Mutating a minibinder against an ArsR family regulator

The starting design is a 76-residue minibinder that lays two helices across a largely helical, hydrophobic face of its target, an ArsR family transcriptional regulator from Thermoproteaceae. Every structure and binding effect described here, however plausible, is computed rather than measured.

Target sequence: MIEKILGSPLRIRIILALWEMGEINATELAKRLETNYSQLISHIKLLASYGLVEERRIGRIRLVKLRNSELVKMLVNALKQADESIKRGKADVTYE

Starting design: MTRKQLEAAAKFAMELVEERAEGYVEEAAKESPEARREAEKEAERFLKNLRASFEKFIEREERKEREEAGEEEEDQ

Modelled complex:
């Protein structure tokens, strides 16, 4: 029986990783998230199309970061709060 | 920047948070039906409040643009 511990979708993992690490090389980000570069870039382009992520190039290096905006801050805070609620719920259940 | 762009971004952001909240509910479901129901209520309240916050943010951004345009145009 496979445990139903749902990891976050790649889109969410990208957002949280960029929040934590700041601007990072796309190749390095793909490595850290254990995904291939093509999949990462597809998600980066999607996130950028909604104004959540910025890309810039320095030669052959592609750098990626979260856009510095209130919307992004609201999103990141909401994702972290959802995670905290899950942890709190588990602690309450196991304590009793 | 535009109202339409802000709405699309906020809708996308809500979908991401909803997806994470679904995982929260499913984790609670492993414990009991009661835990599932409680998690669903908590998630619903959280998402409702978050959606309202995004709507207020969009309205604030729209107001800022009207004030900037009005200050420059004067007549409207």
């Amino acid at each position: 029986m496979i445990e139903k511990i749902l990891g976050s979708p790649l889109r969410i993992r990208i957002i949280l990783a960029l929040w934590e690490m700041g601007e990072i090389n796309a190749t390095e980000l793909a490595k850290r998230l254990e995904t291939n570069y093509s999949q990462l870039i597809s998600h980066i382009k999607l996130l950028a199309s909604y104004g959540l992520v910025e890309e810039r190039r320095i030669g052959r290096i592609r750098l990626v970061k979260l856009r510095n905006s209130e919307l992004v801050k609201m999103l990141v805070n909401a994702l972290k709060q959802a995670d905290e609620s899950i942890k709190r719920g588990k602690a309450d259940v196991t304590y009793e | 920047m535009t109202r339409k762009q802000l709405e699309a971004a906020a809708k996308f952001a809500m979908e991401l948070v909803e997806e994470r909240a679904e995982g929260y509910v499913e984790e609670a479901a492993k414990e009991s039906p009661e835990a599932r129901r409680e998690a669903e209520k908590e998630a619903e309240r959280f998402l409702k409040n978050l959606r309202a916050s995004f709507e207020k943010f969009i309205e604030r951004e729209e107001r800022k643009e009207r004030e900037e345009a009005g200050e420059e145009e004067e007549d409207q």

On the binder's first helix, Phe12 sits among the target's Leu46, Leu47, Tyr50 and Leu52, while Ala13, Leu16, Val17, Arg20 and Tyr24 continue the interface. From its second helix, Phe46, Leu50, Phe54 and Phe57 line the target helix that runs from Glu70 past Gln81. Each trial mutates the incumbent, meaning the best design so far, and is judged against it.

1. What does Ala39Val do, at a second-helix position with no lasting hold on the target? The mutation is favored by the calculation, and Val39 joins the incumbent. The valine only grazes the target's Ile86, but binder Tyr24 gains a hydrogen bond to target Asp83 and contact with Lys87. The extra bulk may help indirectly, by settling this end of the binder.

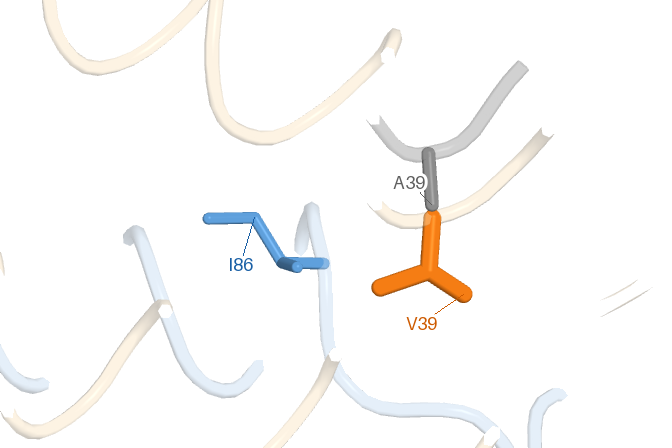
Ala39Val beside target Ile86, with the old side chain in gray, the new one in orange and the target in blue. These views use one predicted model apiece and draw its polar contacts as dashes; a bond that most other predictions lack is treated as absent in the text.

2. Binder Leu50 rests against the target's Ala78 from the second helix, so how does Leu50Phe fare? The variant is expected to be a weaker binder and is dropped. The ring reaches the same alanine and finds no new partner, while binder Val17 loses target Leu79. Phenylalanine probably disturbs the neighboring packing.

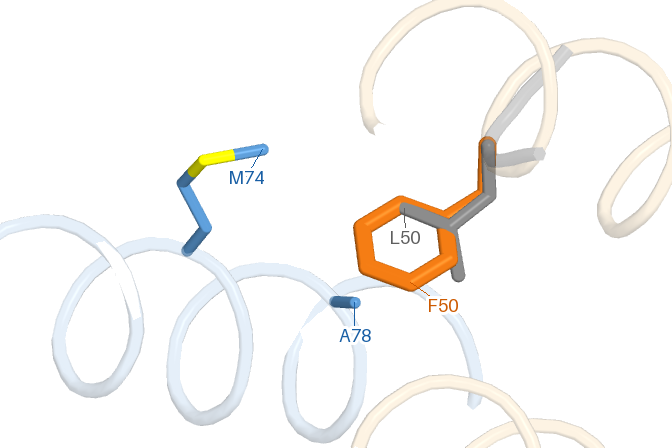
Leu50Phe with target Met74 and Ala78.

3. On the first helix, Ala10 brushes the target's Leu71, and Phe12 occupies the pocket of Leu46, Leu47, Tyr50 and Leu52. What follows from Ala10Lys with Phe12Arg? The pair is heavily disfavored by the calculation and discarded. No reliable bound arrangement emerges. Putting a charge into a nonpolar pocket is a likely cause, although the lysine may share the blame.

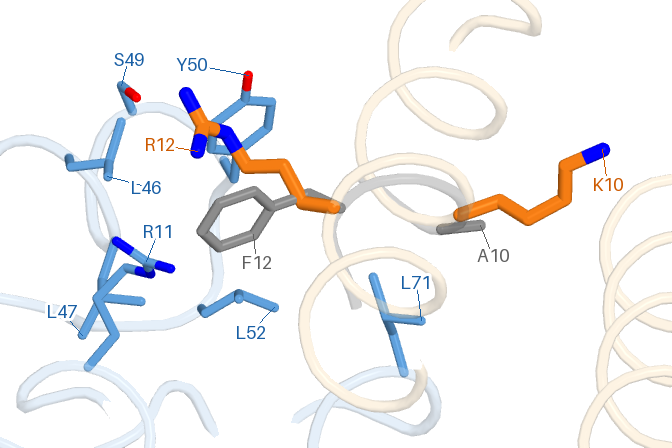
Phe12Arg and Ala10Lys, laid onto the earlier design's pose, with target Arg11, Leu46, Leu47, Tyr50, Leu52 and Leu71.

4. What happens with Ala43His, where the second helix meets the target's Ile86 through a single methyl group? A much weaker binder is expected, so the alanine stays. Histidine fails to keep that contact, and farther away binder Leu16 loses target Ile12. The site seems too tight for a polar ring, which may shift the whole binder.

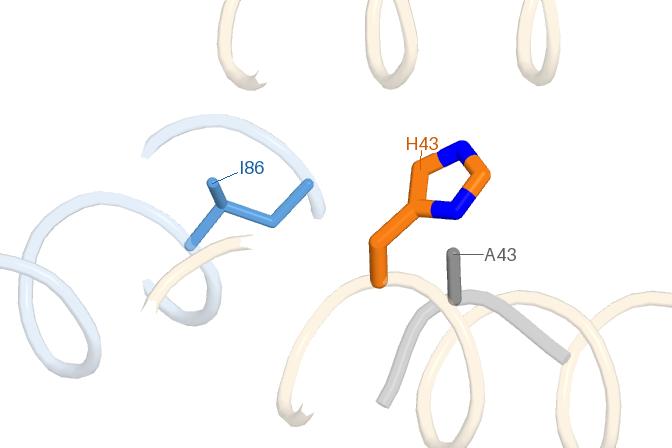
Ala43His near target Ile86.

5. Binder Ala13 touches the target's Leu75, while Arg20 lies along Ile12 and Leu79, hydrogen-bonds to Ser8 and forms a salt bridge with Asp83. How do Ala13Phe and Arg20Asp work together? The calculation strongly disfavors them, and neither is kept. Phe13 adds target Leu52 and Leu71, but Asp20 retains only Ile12, and binder Val17 comes away from Ala78 and Leu79. An acid near Asp83 and a ring that props the helix off the surface are both plausible causes.

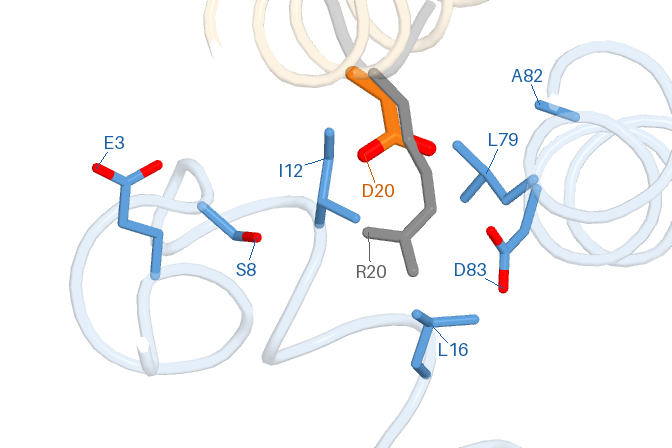
Arg20Asp with target residues including Ser8, Ile12, Leu79, Ala82 and Asp83.

6. What of Phe12Gln, Leu16Gln, Val17Thr and Ala43Ser combined? The original side chains meet, respectively, the target's Tyr50 pocket; Arg11, Ile12 and Leu75; Ala78 and Leu79; and Ile86. This variant is expected to bind far more weakly and is set aside. It cannot be placed on the target with any certainty. Polar groups give up water when buried, and these nonpolar surfaces probably offer little in return, though no single mutation can be blamed.

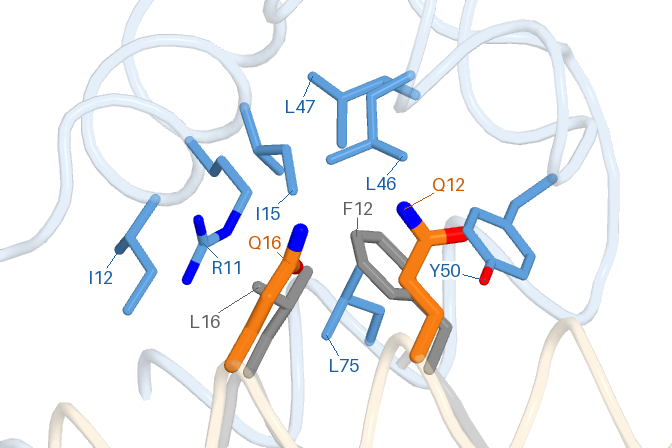
Phe12Gln and Leu16Gln, laid onto the earlier design's pose, with target Arg11, Ile12, Ile15, Leu46, Leu47, Tyr50 and Leu75.

7. Binder Ala10 makes only glancing contact with the target's Leu71, so what does Ala10Tyr bring? It is disfavored by a wide margin in the calculation, and Ala10 remains. Tyrosine still only skims Leu71, and the contacts do not explain so large a drop. Since the lysine of trial 3 was also part of a poor variant, this position may prefer a small residue.

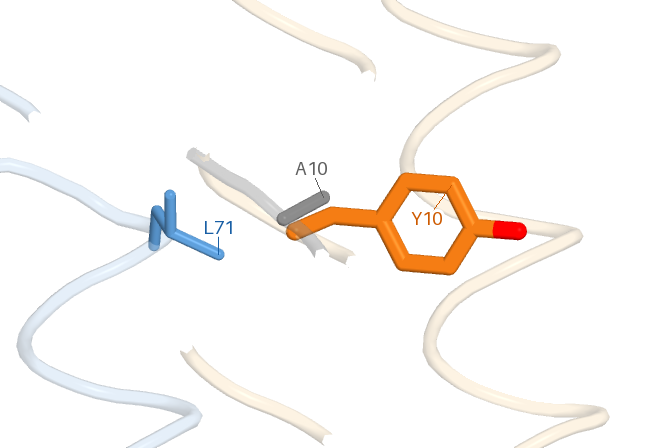
Ala10Tyr beside target Leu71.

8. How does the binder respond to Leu6Arg, Tyr24Leu, Phe46Gln and Phe54Leu? Leu6 lies off the interface, Tyr24 meets the target's Asp83, Ile86 and Lys87, Phe46 covers Ala78, Gln81, Ala82 and Ile86, and Phe54 spans Leu71 and Met74. Weaker binding is expected, and the incumbent stands. Arg6 finds no partner, Leu24 gives up the Asp83 hydrogen bond, and Leu54 keeps only Met74. Gln46 hydrogen-bonds to Ser85 and to the backbone of Gln81 and Ala82, but these bonds apparently do not make up for the lost aromatic surface.

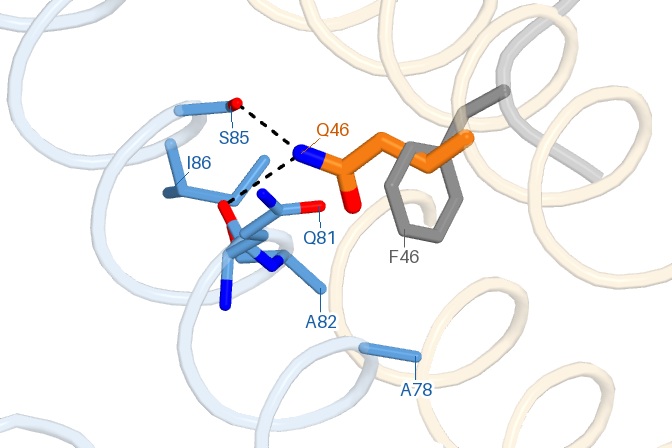
Phe46Gln with target Ala78, Gln81, Ala82, Ser85 and Ile86.

9. On the second helix, Glu42 lightly touches the target's Ser85 and Ile86, and Phe57 lies over Glu70, Leu71 and Met74. What comes of Glu42Ile with Phe57Trp? The variant is expected to be a stronger binder and becomes the incumbent. Ile42 settles against Ser85, Trp57 keeps the same partners with a broader ring, and binder Glu38 reaches target Val93. Either mutation could help by burying more nonpolar surface.

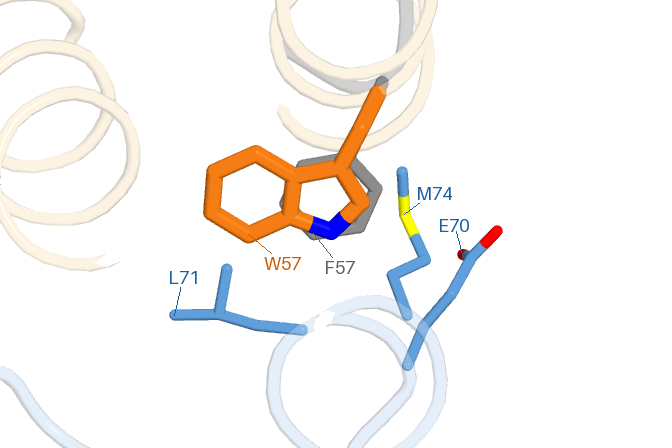
Phe57Trp with target Glu70, Leu71 and Met74.

10. Binder Ala28, on the first helix, has no consistent partner, while Ala35, on the second, contacts the target's Val93. What is the effect of Ala28Val plus Ala35Gln? The calculation finds little difference, and neither is adopted. Val28 brushes Ile86, and Gln35 trades Val93 for Lys90, suggesting that these edge contacts are roughly interchangeable.

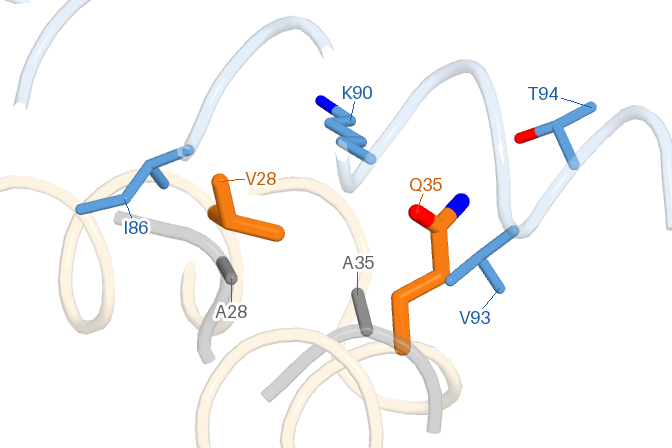
Ala35Gln and Ala28Val with target Ile86, Lys90, Val93 and Thr94.

11. Does Lys41Arg matter, at a second-helix position that does not engage the target? Expected binding is essentially unchanged, so the incumbent keeps its lysine. Arginine preserves the charge and likewise stays clear of the target.

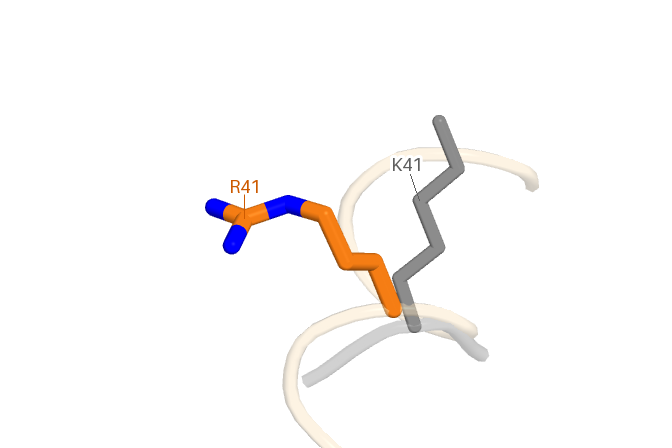
Lys41Arg, with no target residue close enough to be drawn.

12. What if Lys41Arg comes with Ala9Met, Glu19Asp and Ser53Glu? Binder Ala9 grazes the target's Tyr50 and Leu71, Glu19 touches Pro9 and forms a salt bridge with Arg11, and Ser53 skims Met74. The set is favored by the calculation, and all four mutations are carried forward. Met9 makes full contact with Tyr50 and Leu71, and the shorter Asp19 exchanges the salt bridge for a hydrogen bond to Ser8. Glu53 stays marginal and Arg41 was neutral alone, so Met9 and Asp19 are the likeliest contributors, though neither is tested separately.

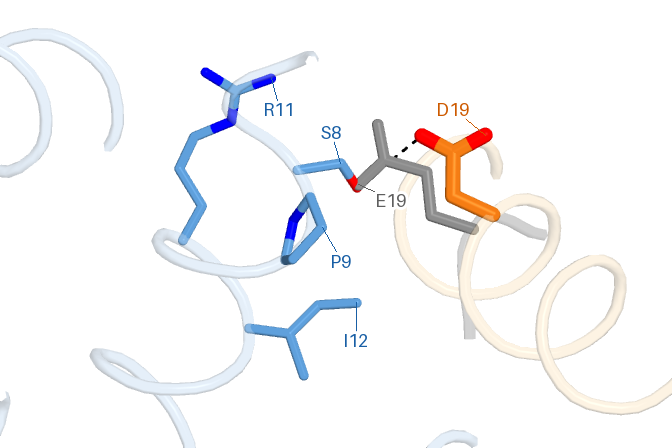
Glu19Asp with target Ser8, Pro9, Arg11 and Ile12.

13. First-helix Ala21 sits at the fringe of the target's Ile86, so what does Ala21Leu change? The calculation rates it about even with the incumbent, and it is not retained. Leucine contacts Ala82 and Ile86, but binder Leu16, Val17 and Tyr24 slip from target Ser8, Ala78 and Lys87, respectively. The gains and losses may cancel.

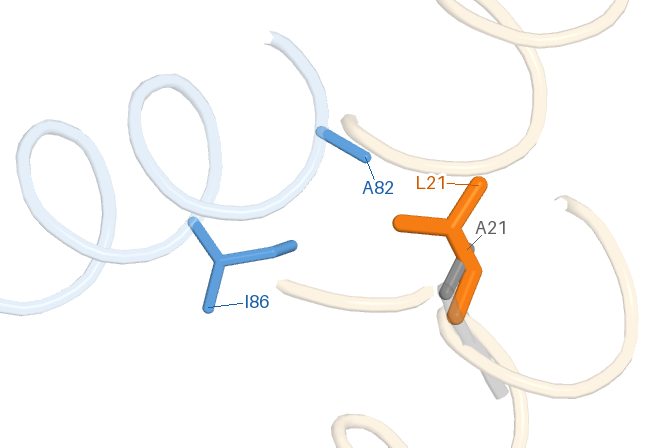
Ala21Leu with target Ala82 and Ile86.

14. In the incumbent, Leu16 meets the target's Ser8, Ile12 and Leu75, Asp19 hydrogen-bonds to Ser8, Ala35 brushes Val93, and Val39 leans on Lys90. Where do Leu16Phe, Asp19Ser, Ala35Asp and Val39Leu lead? The result is expected to be a much weaker binder and is abandoned. Phe16 extends to Ile15, Leu47 and Leu52, yet Ser19 loses the hydrogen bond, Asp35 has no partner, and Leu39 just reaches Ile86. Binder Ile42 and Phe46 both let go of Ile86, so the larger side chains may unseat the second helix, though the causes cannot be separated.

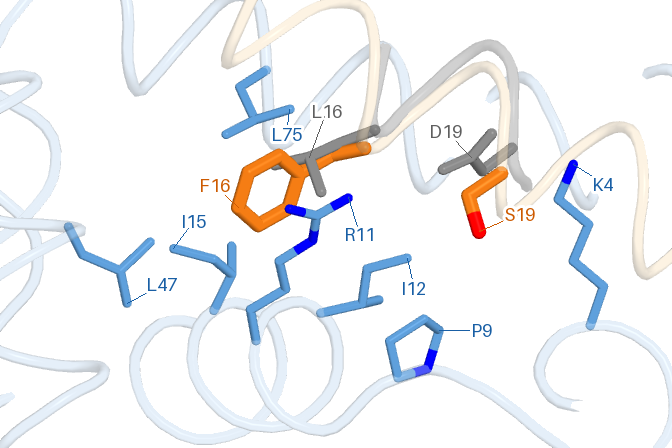
Leu16Phe and Asp19Ser with target Lys4, Pro9, Arg11, Ile12, Ile15, Leu47 and Leu75.

15. Binder Arg20 forms a salt bridge with the target's Asp83 while lying along Ile12 and Leu79, and Tyr24 hydrogen-bonds to the same aspartate while touching Ile86 and Lys87. How do Arg20Val and Tyr24Leu compare? They are disfavored by the calculation and left behind. Val20 keeps Ile12 and Leu79, and Leu24 keeps Ile86, but both bonds to Asp83 disappear. Leaving that carboxylate without its partners is the probable cost, consistent with trials 5 and 8.

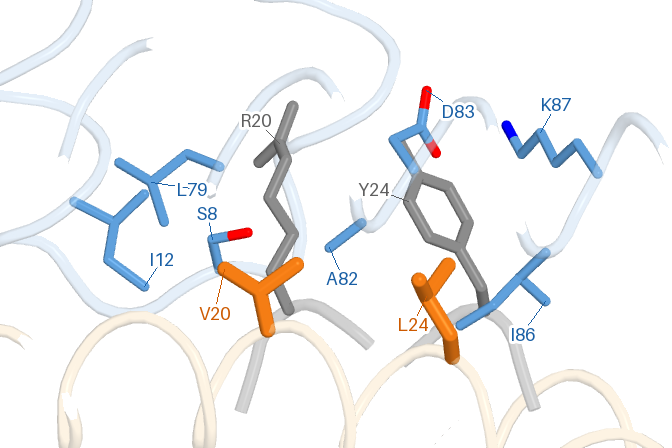
Tyr24Leu and Arg20Val with target residues including Ile12, Leu79, Asp83, Ile86 and Lys87.

16. Binder Ala28 now rests against the target's Lys90, so what does Ala28Ser do? The calculation shows no clear preference, and alanine is retained. Serine makes the same contact, and together with the valine of trial 10 it suggests a tolerant position.

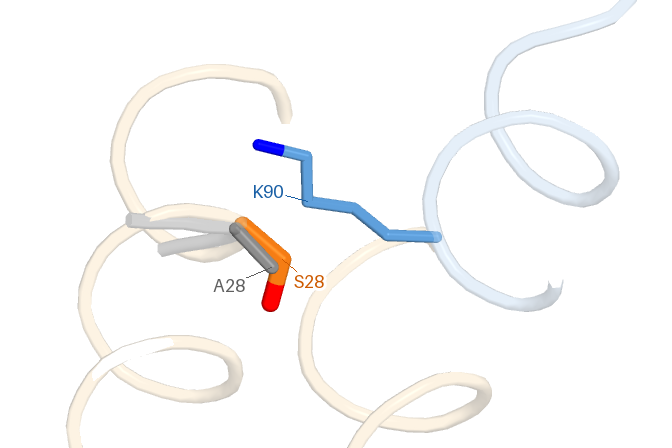
Ala28Ser beside target Lys90.

The best design overall is the incumbent from trial 12, carrying Ala9Met, Glu19Asp, Val at position 39, Lys41Arg, Glu42Ile, Ser53Glu and Phe57Trp. Its interface is modelled with confidence, and it is expected to be a much stronger binder than the starting design.

Final design: MTRKQLEAMAKFAMELVEDRAEGYVEEAAKESPEARREVERIAERFLKNLRAEFEKWIEREERKEREEAGEEEEDQ

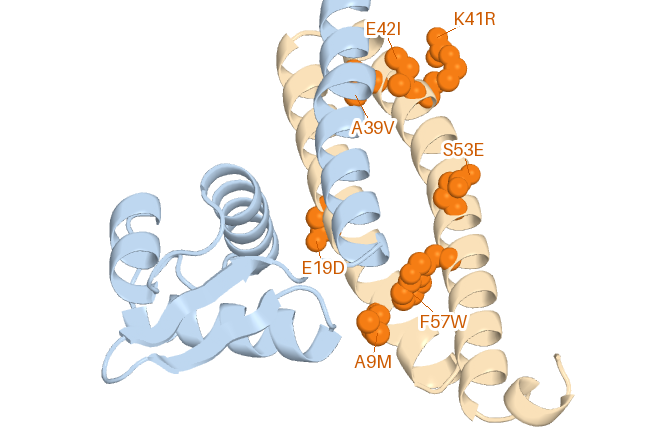
The whole final complex, with the target in pale blue, the binder in pale orange and the side chains that differ from the start as orange spheres.

The predictions favor a continuous, closely fitted hydrophobic face. On the binder's first helix, that means Phe12 in the target's Leu46, Leu47, Tyr50 and Leu52 pocket, Met9 beside it, and the compact Ala13, Leu16 and Val17 over target Ile12, Leu75, Ala78 and Leu79. On the second, it means aromatic rings at 46, 54 and 57 along the target's Leu71 to Ile86 stretch, leucine at 50, valine at 39, and Ile42 and Ala43 against Ile86. The favored polar contacts are those of binder Arg20 and Tyr24 with target Asp83, and possibly Asp19 with target Ser8. Binder positions 21, 28 and 41 appear tolerant of the substitutions tried.

The predictions argue against charged or polar replacements in the hydrophobic face, against stripping target Asp83 of its partners, and against tyrosine at binder position 10, histidine at 43 or phenylalanine at 50. Rings at 13 and 16 also deserve caution, although each was tried only alongside other mutations. A side chain that reaches more of this target is not necessarily favored, especially when its neighbors lose their grip.